# Mutations in a minibinder against UbiX

The target is the flavin prenyltransferase UbiX.

Target sequence: MTKRVLVAITGASGAIYGVRLVKALKTLDAEIHLVVSRWGAETLKFETGMTASALKQEADMVYREDDLTAGPASGSFDLDAMVVIPCSMKTLAGIAHGYADNLIARAADCALKERRKLILVPRETPLNLIHIRNMAIVTEAGAVVIPASPSFWSKPQTVEELVDSVVERVIAHIGLFQDNAAKWDETGQSQ

Starting binder sequence: SRTALMIRLKIYDYMEKQGTLTNAGARRIPQVVNDNKAKVEAVKNGSPEEVEALVKELAEQVLAQ

Here is the predicted structure of the unmutated complex.
């Protein structure tokens, strides 16, 4: 079953997290919807040398940040999950307080009210109390905050491998890759 | 599985580096990995060389389709 996933790349350091998620989703049974904010496009180019145009070619559908007539702006748009990666502190604040003045914030607002999966991957250091409180607000509202805090247990040897440790957690929360003991039932082992 | 996702991304990266990756090719990676499930599971604890060899083999299968 193909999941429809909206990926939003915003203007926080860590554009590579968004790039790696798009690449990973491309290798999964996912319909990729992409929106890149103006600052997300600038950060992407600065940090990775990749243009927003190049990344958009990897997606199945592309939206403009300023297009509030687009499908994701409506609660009736059939979306399985939304991921904001990286999630800027501006975008976090807008979501936390219902200030939906662009497509990314509006689509996240819709995900919350429709009880769809909303995954936010903030990257900011240090954090101030406003940032922390906003993370608590979105969590209480039903979003999952997965900070861009990579794991080292796999002994990563490249930046990509390090970034992928976060991307893997995001994919698990989307529901595209789940370990499930029920699959043993199809082999005759589950009771 | 986590191993399967790792292998998918390594195939993607390998093909991109070689200049052989297309949108259609990337979308074939799931099928190629699924068709080679036993080999993919077997490299969970494999050496970097064993992983690299499998990645190259599977990339060739992606191109062949």
């Amino acid at each position: 079953m193909t999941k429809r996933v909206l990926v939003a790349i915003t203007g926080a350091s860590g554009a590579i997290y968004g790039v790696r998620l798009v690449k990973a989703l491309k290798t999964l049974d996912a319909e990729i919807h992409l929106v890149v904010s103006r600052w997300g496009a600038e950060t992407l180019k600065f940090e990775t040398g990749m243009t927003a145009s190049a990344l958009k070619q990897e997606a199945d559908m592309v939206y403009r940040e300023d297009d509030l007539t687009a499908g994701p702006a409506s609660g009736s748009f059939d979306l399985d999950a939304m991921v904001v990666i990286p999630c800027s502190m501006k975008t976090l604040a807008g979501i936390a307080h219902g200030y939906a003045d662009n497509l990314i914030a509006r689509a996240a607002d819709c995900a919350l009210k429709e009880r769809r999966k909303l995954i936010l991957v903030p990257r900011e250091t240090p954090l101030n109390l406003i940032h922390i409180r906003n993370m608590a607000i979105v969590t209480e509202a039903g979003a999952v905050v997965i900070p861009a805090s990579p794991s080292f247990w796999s002994k990563p040897q490249t930046v990509e491998e390090l970034v992928d440790s976060v991307v893997e957690r995001v994919i698990a929360h989307i529901g595209l890759f789940q370990d499930n003991a029920a699959k043993w039932d199809e082999t005759g082992q589950s009771q | 599985s986590r191993t399967a996702l790792m292998i998918r991304l390594k195939i993607y990266d390998y093909m991109e580096k070689q200049g052989t990756l297309t949108n259609a090719g990337a979308r074939r990676i799931p099928q190629v990995v699924n068709d080679n499930k036993a080999k993919v599971e077997a490299v969970k604890n494999g050496s970097p060389e064993e992983v690299e060899a499998l990645v190259k083999e599977l990339a060739e299968q992606v191109l062949a389709q």

All structures here are modelled, and all effects on binding are predicted from them, not measured.

## Design 1: L5F + L9Y + N23A

In the binder's first helix, Leu5 rests against target Glu168, Ile171 and Phe177, and Leu9 against target Lys23 and Ala24. In its second, Asn23 hydrogen-bonds to target Lys26 and the Gln57 backbone. Replacing all three leaves the design far behind the start in the prediction, with no reliable placement on the target. The aromatic rings may be too bulky, though no mutation is isolated.

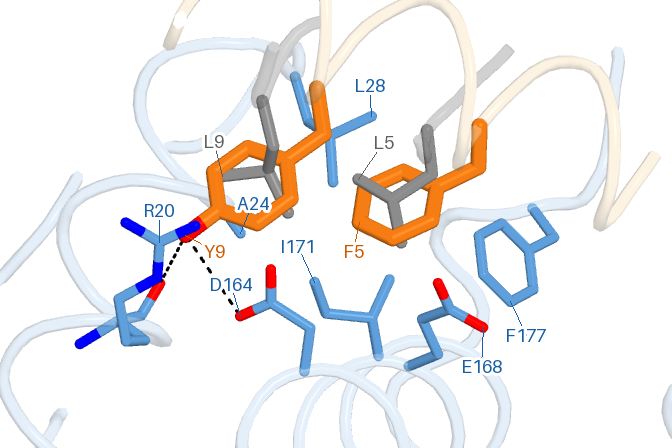
L9Y and L5F, with old side chains gray, new ones orange, and target residues blue, including Ala24, Ile171 and Phe177. These views use one predicted model apiece and draw its polar contacts as dashes; the text counts only contacts that most of the models share.

## Design 2: R8Y + L9H + Y12R

Binder Leu9 changes again, along with Arg8, which lies against target Thr27 and Leu28 and hydrogen-bonds to the Thr27 backbone, and Tyr12, which meets target Lys23, Thr27 and Glu58. The prediction puts this design far behind the start. No dependable binding arrangement emerges, perhaps because so much of the first helix's contact face changes at once.

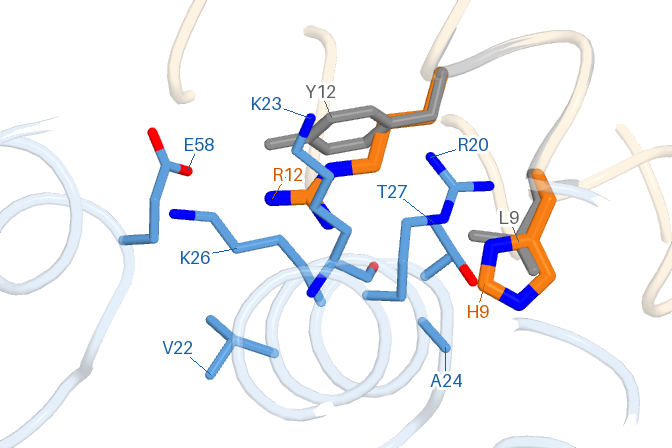
L9H and Y12R, overlaid on the starting pose, near target Lys23, Thr27 and Glu58.

## Design 3: N23S

Serine shortens binder Asn23, which reaches target Lys26 and Gln57. The design comes out about level with the start and is not kept. Ser23 bonds only to target Lys26, suggesting that the Gln57 bond matters little.

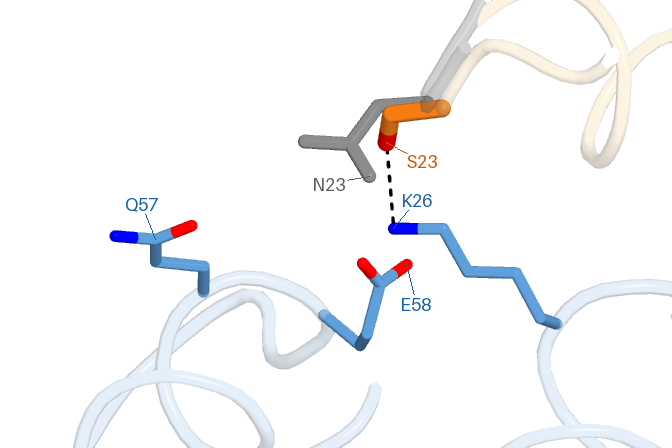
N23S beside target Lys26, Gln57 and Glu58.

## Design 4: S1Y

Binder Ser1, which grazes target Phe177 and Asp179, becomes tyrosine. The prediction hardly moves, and the start remains the running best. The ring finds no lasting partner, possibly because the chain end is mobile.

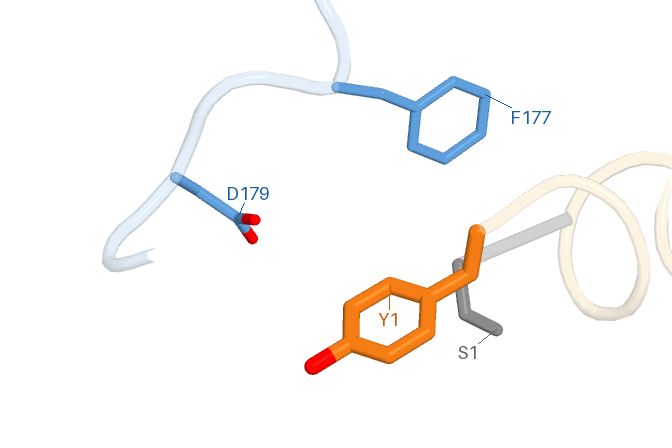
S1Y near target Phe177 and Asp179.

## Design 5: A24E + P30G + N34K

Of these residues on the binder's second helix, only Pro30 has a steady contact, with target Thr27. The design comes out ahead in the prediction and becomes the running best.

Binder Gly30 only brushes target Thr27, binder Lys34 just reaches target Asp179, and binder Glu24 has no steady partner. Binder Tyr12 also stops packing against target Thr27. These contacts do not explain the gain, and no single mutation can be credited.

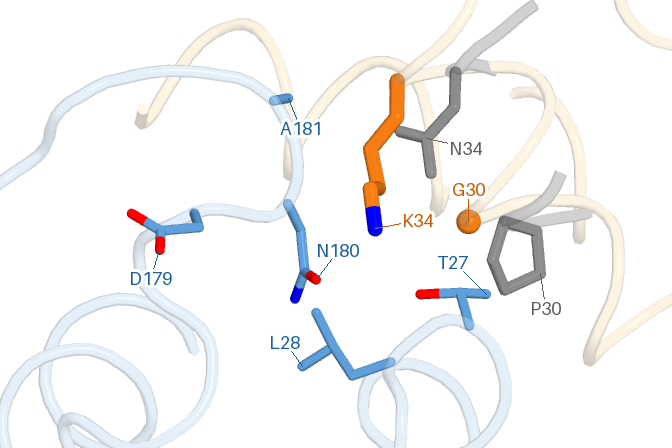
P30G and N34K with target Thr27 and Asp179.

## Design 6: A4S

Binder Ala4, which has no stable contact with UbiX, gains a hydroxyl. This moves the design ahead in the prediction, and the mutation is carried forward. Ser4 has no stable contact either, so the cause is unclear.

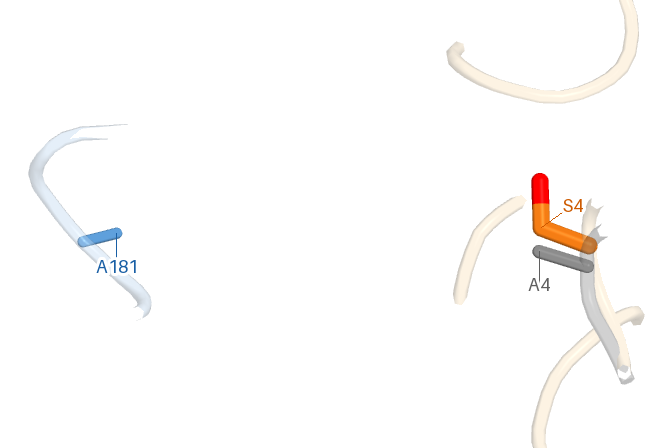
A4S with target Ala181.

## Design 7: R2Y + R8V + E16W

Three binder charges are removed: Arg2 lying against target Glu168, Arg8 against target Thr27 and Leu28, and Glu16 salt-bridged to target Lys23. The result is roughly level with the running best, which stays.

On the binder, Tyr2 grazes target Glu161, Val8 meets target Thr27 and Phe177, and Trp16 holds no contact. The binder shifts, bringing its Thr3, Ser4 and Met6 against target Glu168, Phe177 and Ser154, respectively. This packing may offset the lost polar bonds.

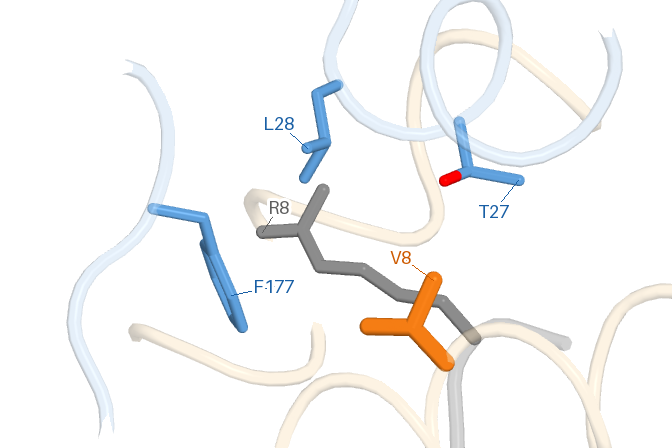
R8V among target Thr27, Leu28 and Phe177.

## Design 8: N23T

Branched threonine replaces binder Asn23, now hydrogen-bonded only to target Lys26. Predicted binding is essentially unchanged, and the mutation is dropped. Thr23 merely skims target Lys26 and Glu58, but a new bond from binder Arg27 to the target Leu28 backbone may compensate.

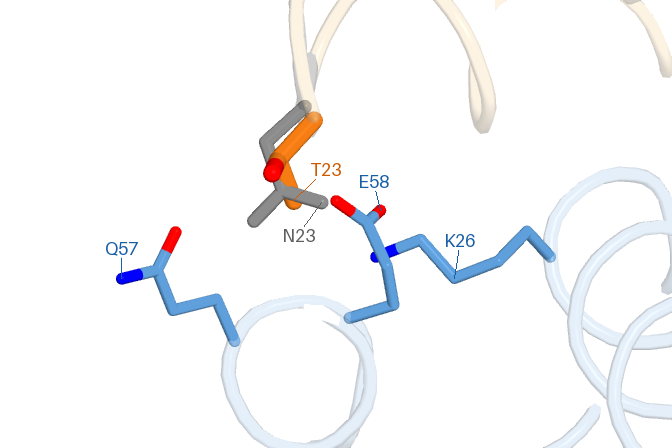
N23T near target Lys26, Gln57 and Glu58.

## Design 9: N23S

Binder Asn23, partner of target Lys26, again becomes serine, this time alongside the mutations of designs 5 and 6. Here it comes out ahead in the prediction, giving a new running best.

Ser23 keeps the hydrogen bond, while binder Arg27 now sits close to the like charge of target Lys26. The contacts offer no clear reason for the gain, but the contrast with design 3 suggests that serine's effect depends on the surrounding sequence.

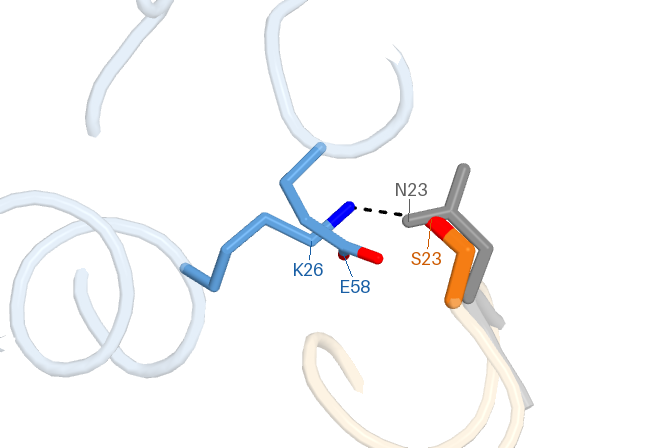
N23S with target Lys26 and Glu58.

## Design 10: K10R + R27Y + K44Q

Binder Arg27 lies along target Lys26, hydrogen-bonds to the target backbone at Leu28 and Ala30, and forms a salt bridge with target Asp60. Binder Lys10 pairs with target Glu161, while binder Lys44 has no steady contact. Changing all three puts the design behind in the prediction.

Binder Arg10 retains its salt bridge. Binder Tyr27 still meets target Lys26 and hydrogen-bonds to Asp60, but lacks arginine's charge and backbone bonds, a plausible source of the loss.

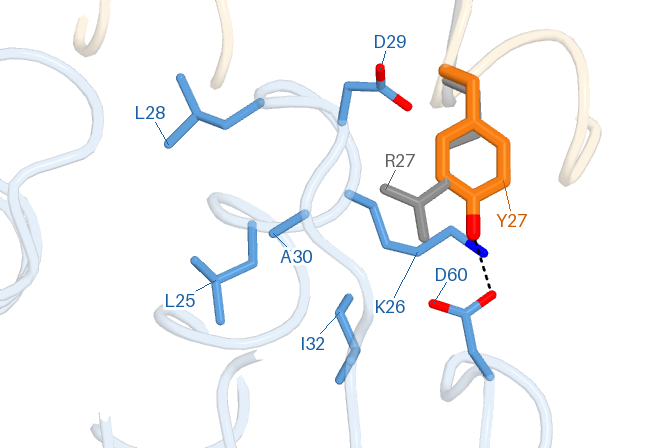
R27Y among target Lys26, Leu28, Ala30 and Asp60.

## Design 11: R8M + K10F + D13E

Binder Arg8 bonds to the target Thr27 backbone, while binder Lys10 and Asp13 form salt bridges with target Glu161 and Arg20. The mutant falls behind the running best in the prediction.

The binder shifts, and its Met8 and Phe10 keep packing contacts without the polar bonds. Its Glu13 still pairs with target Arg20 but approaches target Glu160. Lost bonds and repulsion may together outweigh a new salt bridge between binder Arg27 and target Asp29.

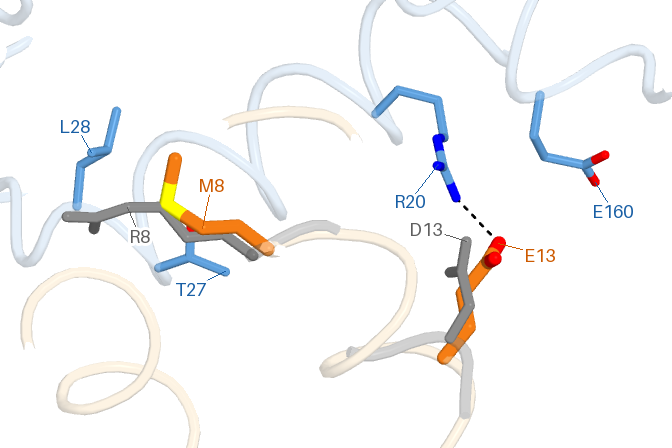
R8M and D13E with target Arg20, Thr27, Leu28 and Glu160.

## Design 12: S1Q + E16R + R27K

On the binder, Ser1 grazes target Phe177, Glu16 pairs with target Lys23, and Arg27 holds target Asp60 and nearby backbone. This design lands far behind in the prediction.

Although binder Gln1 packs against target Phe177, binder Arg16 faces the like charge of target Lys23, and binder Lys27 keeps only the Asp60 bridge. The charge reversal probably hurts, as may replacing arginine's broad hydrogen-bonding group with a single amine.

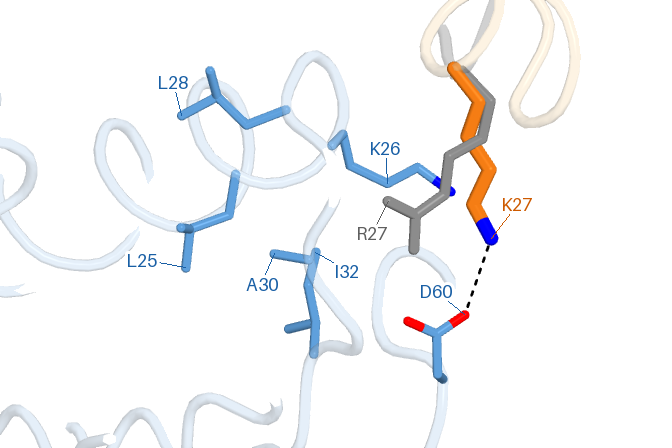
R27K near target Lys26, Leu28, Ala30 and Asp60.

## Design 13: A26L

Binder Ala26, which sits against target Lys26, grows to leucine. That alone sends the design far behind in the prediction. Leu26 still touches the lysine, but binder Ser23 loses its hydrogen bond to it and binder Arg27 its packing. The extra bulk seems to crowd out these neighbours.

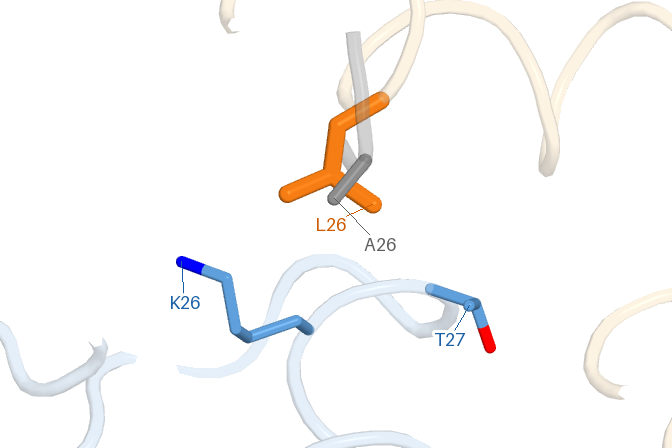
A26L beside target Lys26 and Thr27.

## Design 14: L9E

Glutamate replaces binder Leu9, now nestled against target Lys23, Ala24 and Asp164. In the prediction, the design comes out far behind.

Glu9 trades that packing for a salt bridge with target Arg20. The binder moves, separating its Leu5 from target Ile171 and its Lys10 from target Glu161. A nonpolar side chain here probably keeps the first helix seated.

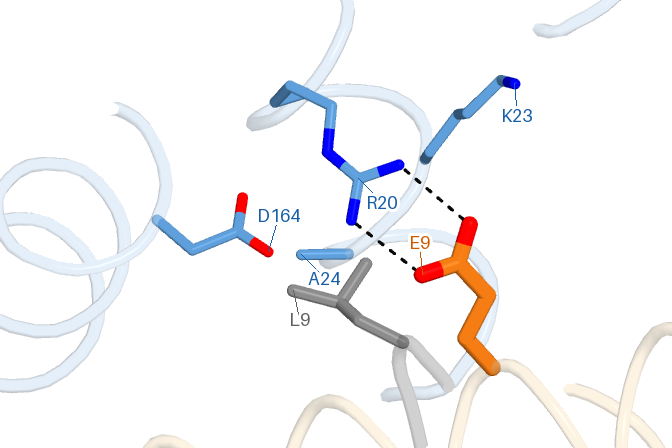
L9E among target Arg20, Lys23, Ala24 and Asp164.

## Design 15: D13E

Binder Asp13, paired with target Arg20, lengthens by one carbon. The prediction places it behind the running best. The salt bridge survives, but the longer acid nears target Glu160, and binder Leu9 loses contact with target Asp164. Both also happen in design 11, suggesting that aspartate has the better reach.

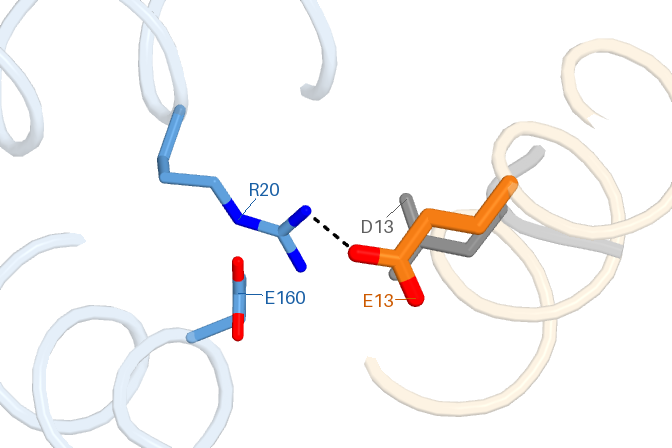
D13E with target Arg20 and Glu160.

## Design 16: R8T + A26M + K44N

Binder Arg8 contacts target Thr27 and Leu28, binder Ala26 meets target Lys26, and binder Lys44 has no lasting partner. The combination ends up far behind in the prediction.

Binder Thr8 retains only packing against target Thr27, binder Met26 still meets target Lys26, and binder Leu9 loses target Lys23. Bulk at position 26 is a likely contributor, given design 13.

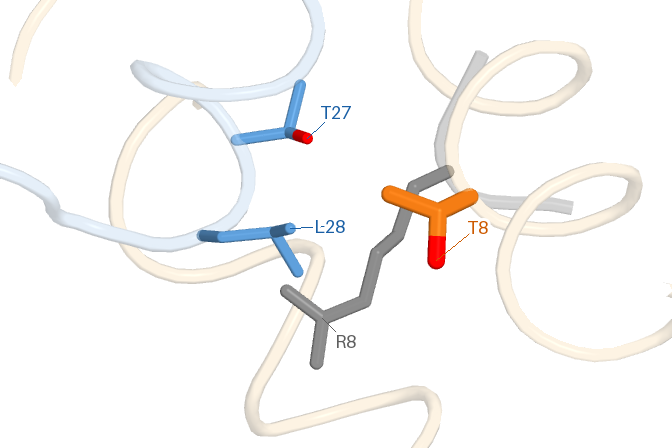
R8T beside target Thr27 and Leu28.

## Design 17: L9Y + G30I + E41R

Larger residues replace binder Leu9 (against target Lys23, Ala24 and Asp164), Gly30 (brushing target Thr27) and Glu41 (no steady contact). The design comes out far behind in the prediction and cannot be placed reliably. As in designs 1 and 2, a ring at position 9 may not fit, though it is never tested alone.

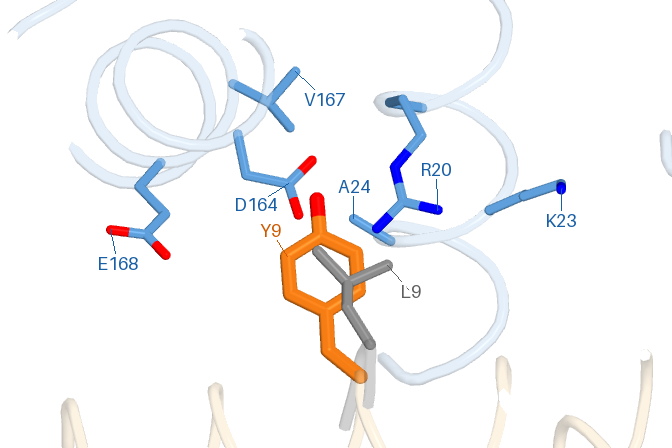
L9Y near target Lys23, Ala24 and Asp164.

## The final design

The overall best is design 9, carrying A4S + N23S + A24E + P30G + N34K. It comes out far ahead of the start in the prediction, with a confidently modelled interface.

Final binder sequence: SRTSLMIRLKIYDYMEKQGTLTSEGARRIGQVVKDNKAKVEAVKNGSPEEVEALVKELAEQVLAQ

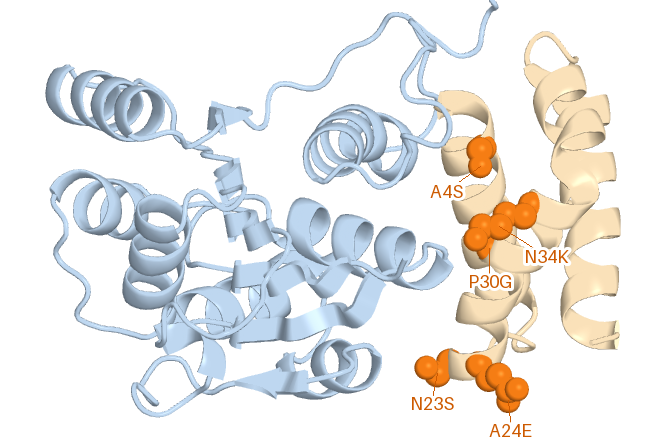
The final complex, with UbiX pale blue, the binder pale orange and side chains that differ from the start as orange spheres.

## What the predictions favor against UbiX

On the binder's first helix, the predictions favor leucine at position 9, against target Lys23, Ala24 and Asp164. Binder Leu5 and Tyr12 add packing, though neither is varied alone. Complementary charges surround them: binder Arg2, Lys10, Asp13 and Glu16 pair with target Glu168, Glu161, Arg20 and Lys23, and binder Arg8 bonds to the target Thr27 backbone. Positions 2, 8 and 16 tolerate one joint replacement with a shifted fit.

On the second helix, the favored binder surrounds target Lys26 with a small polar Ser23, a compact Ala26, and an Arg27 that reaches both the target backbone and Asp60. Its Ile29 rests on target Thr27. Binder Ser4 and the Glu24, Gly30 and Lys34 combination are favored for reasons the contacts leave open.

The predictions argue against glutamate at position 9, a longer acid at 13 and bulk at 26. On evidence from combined mutations only, they also disfavor rings at 9, a positive charge at 16 and the loss of arginine at 27.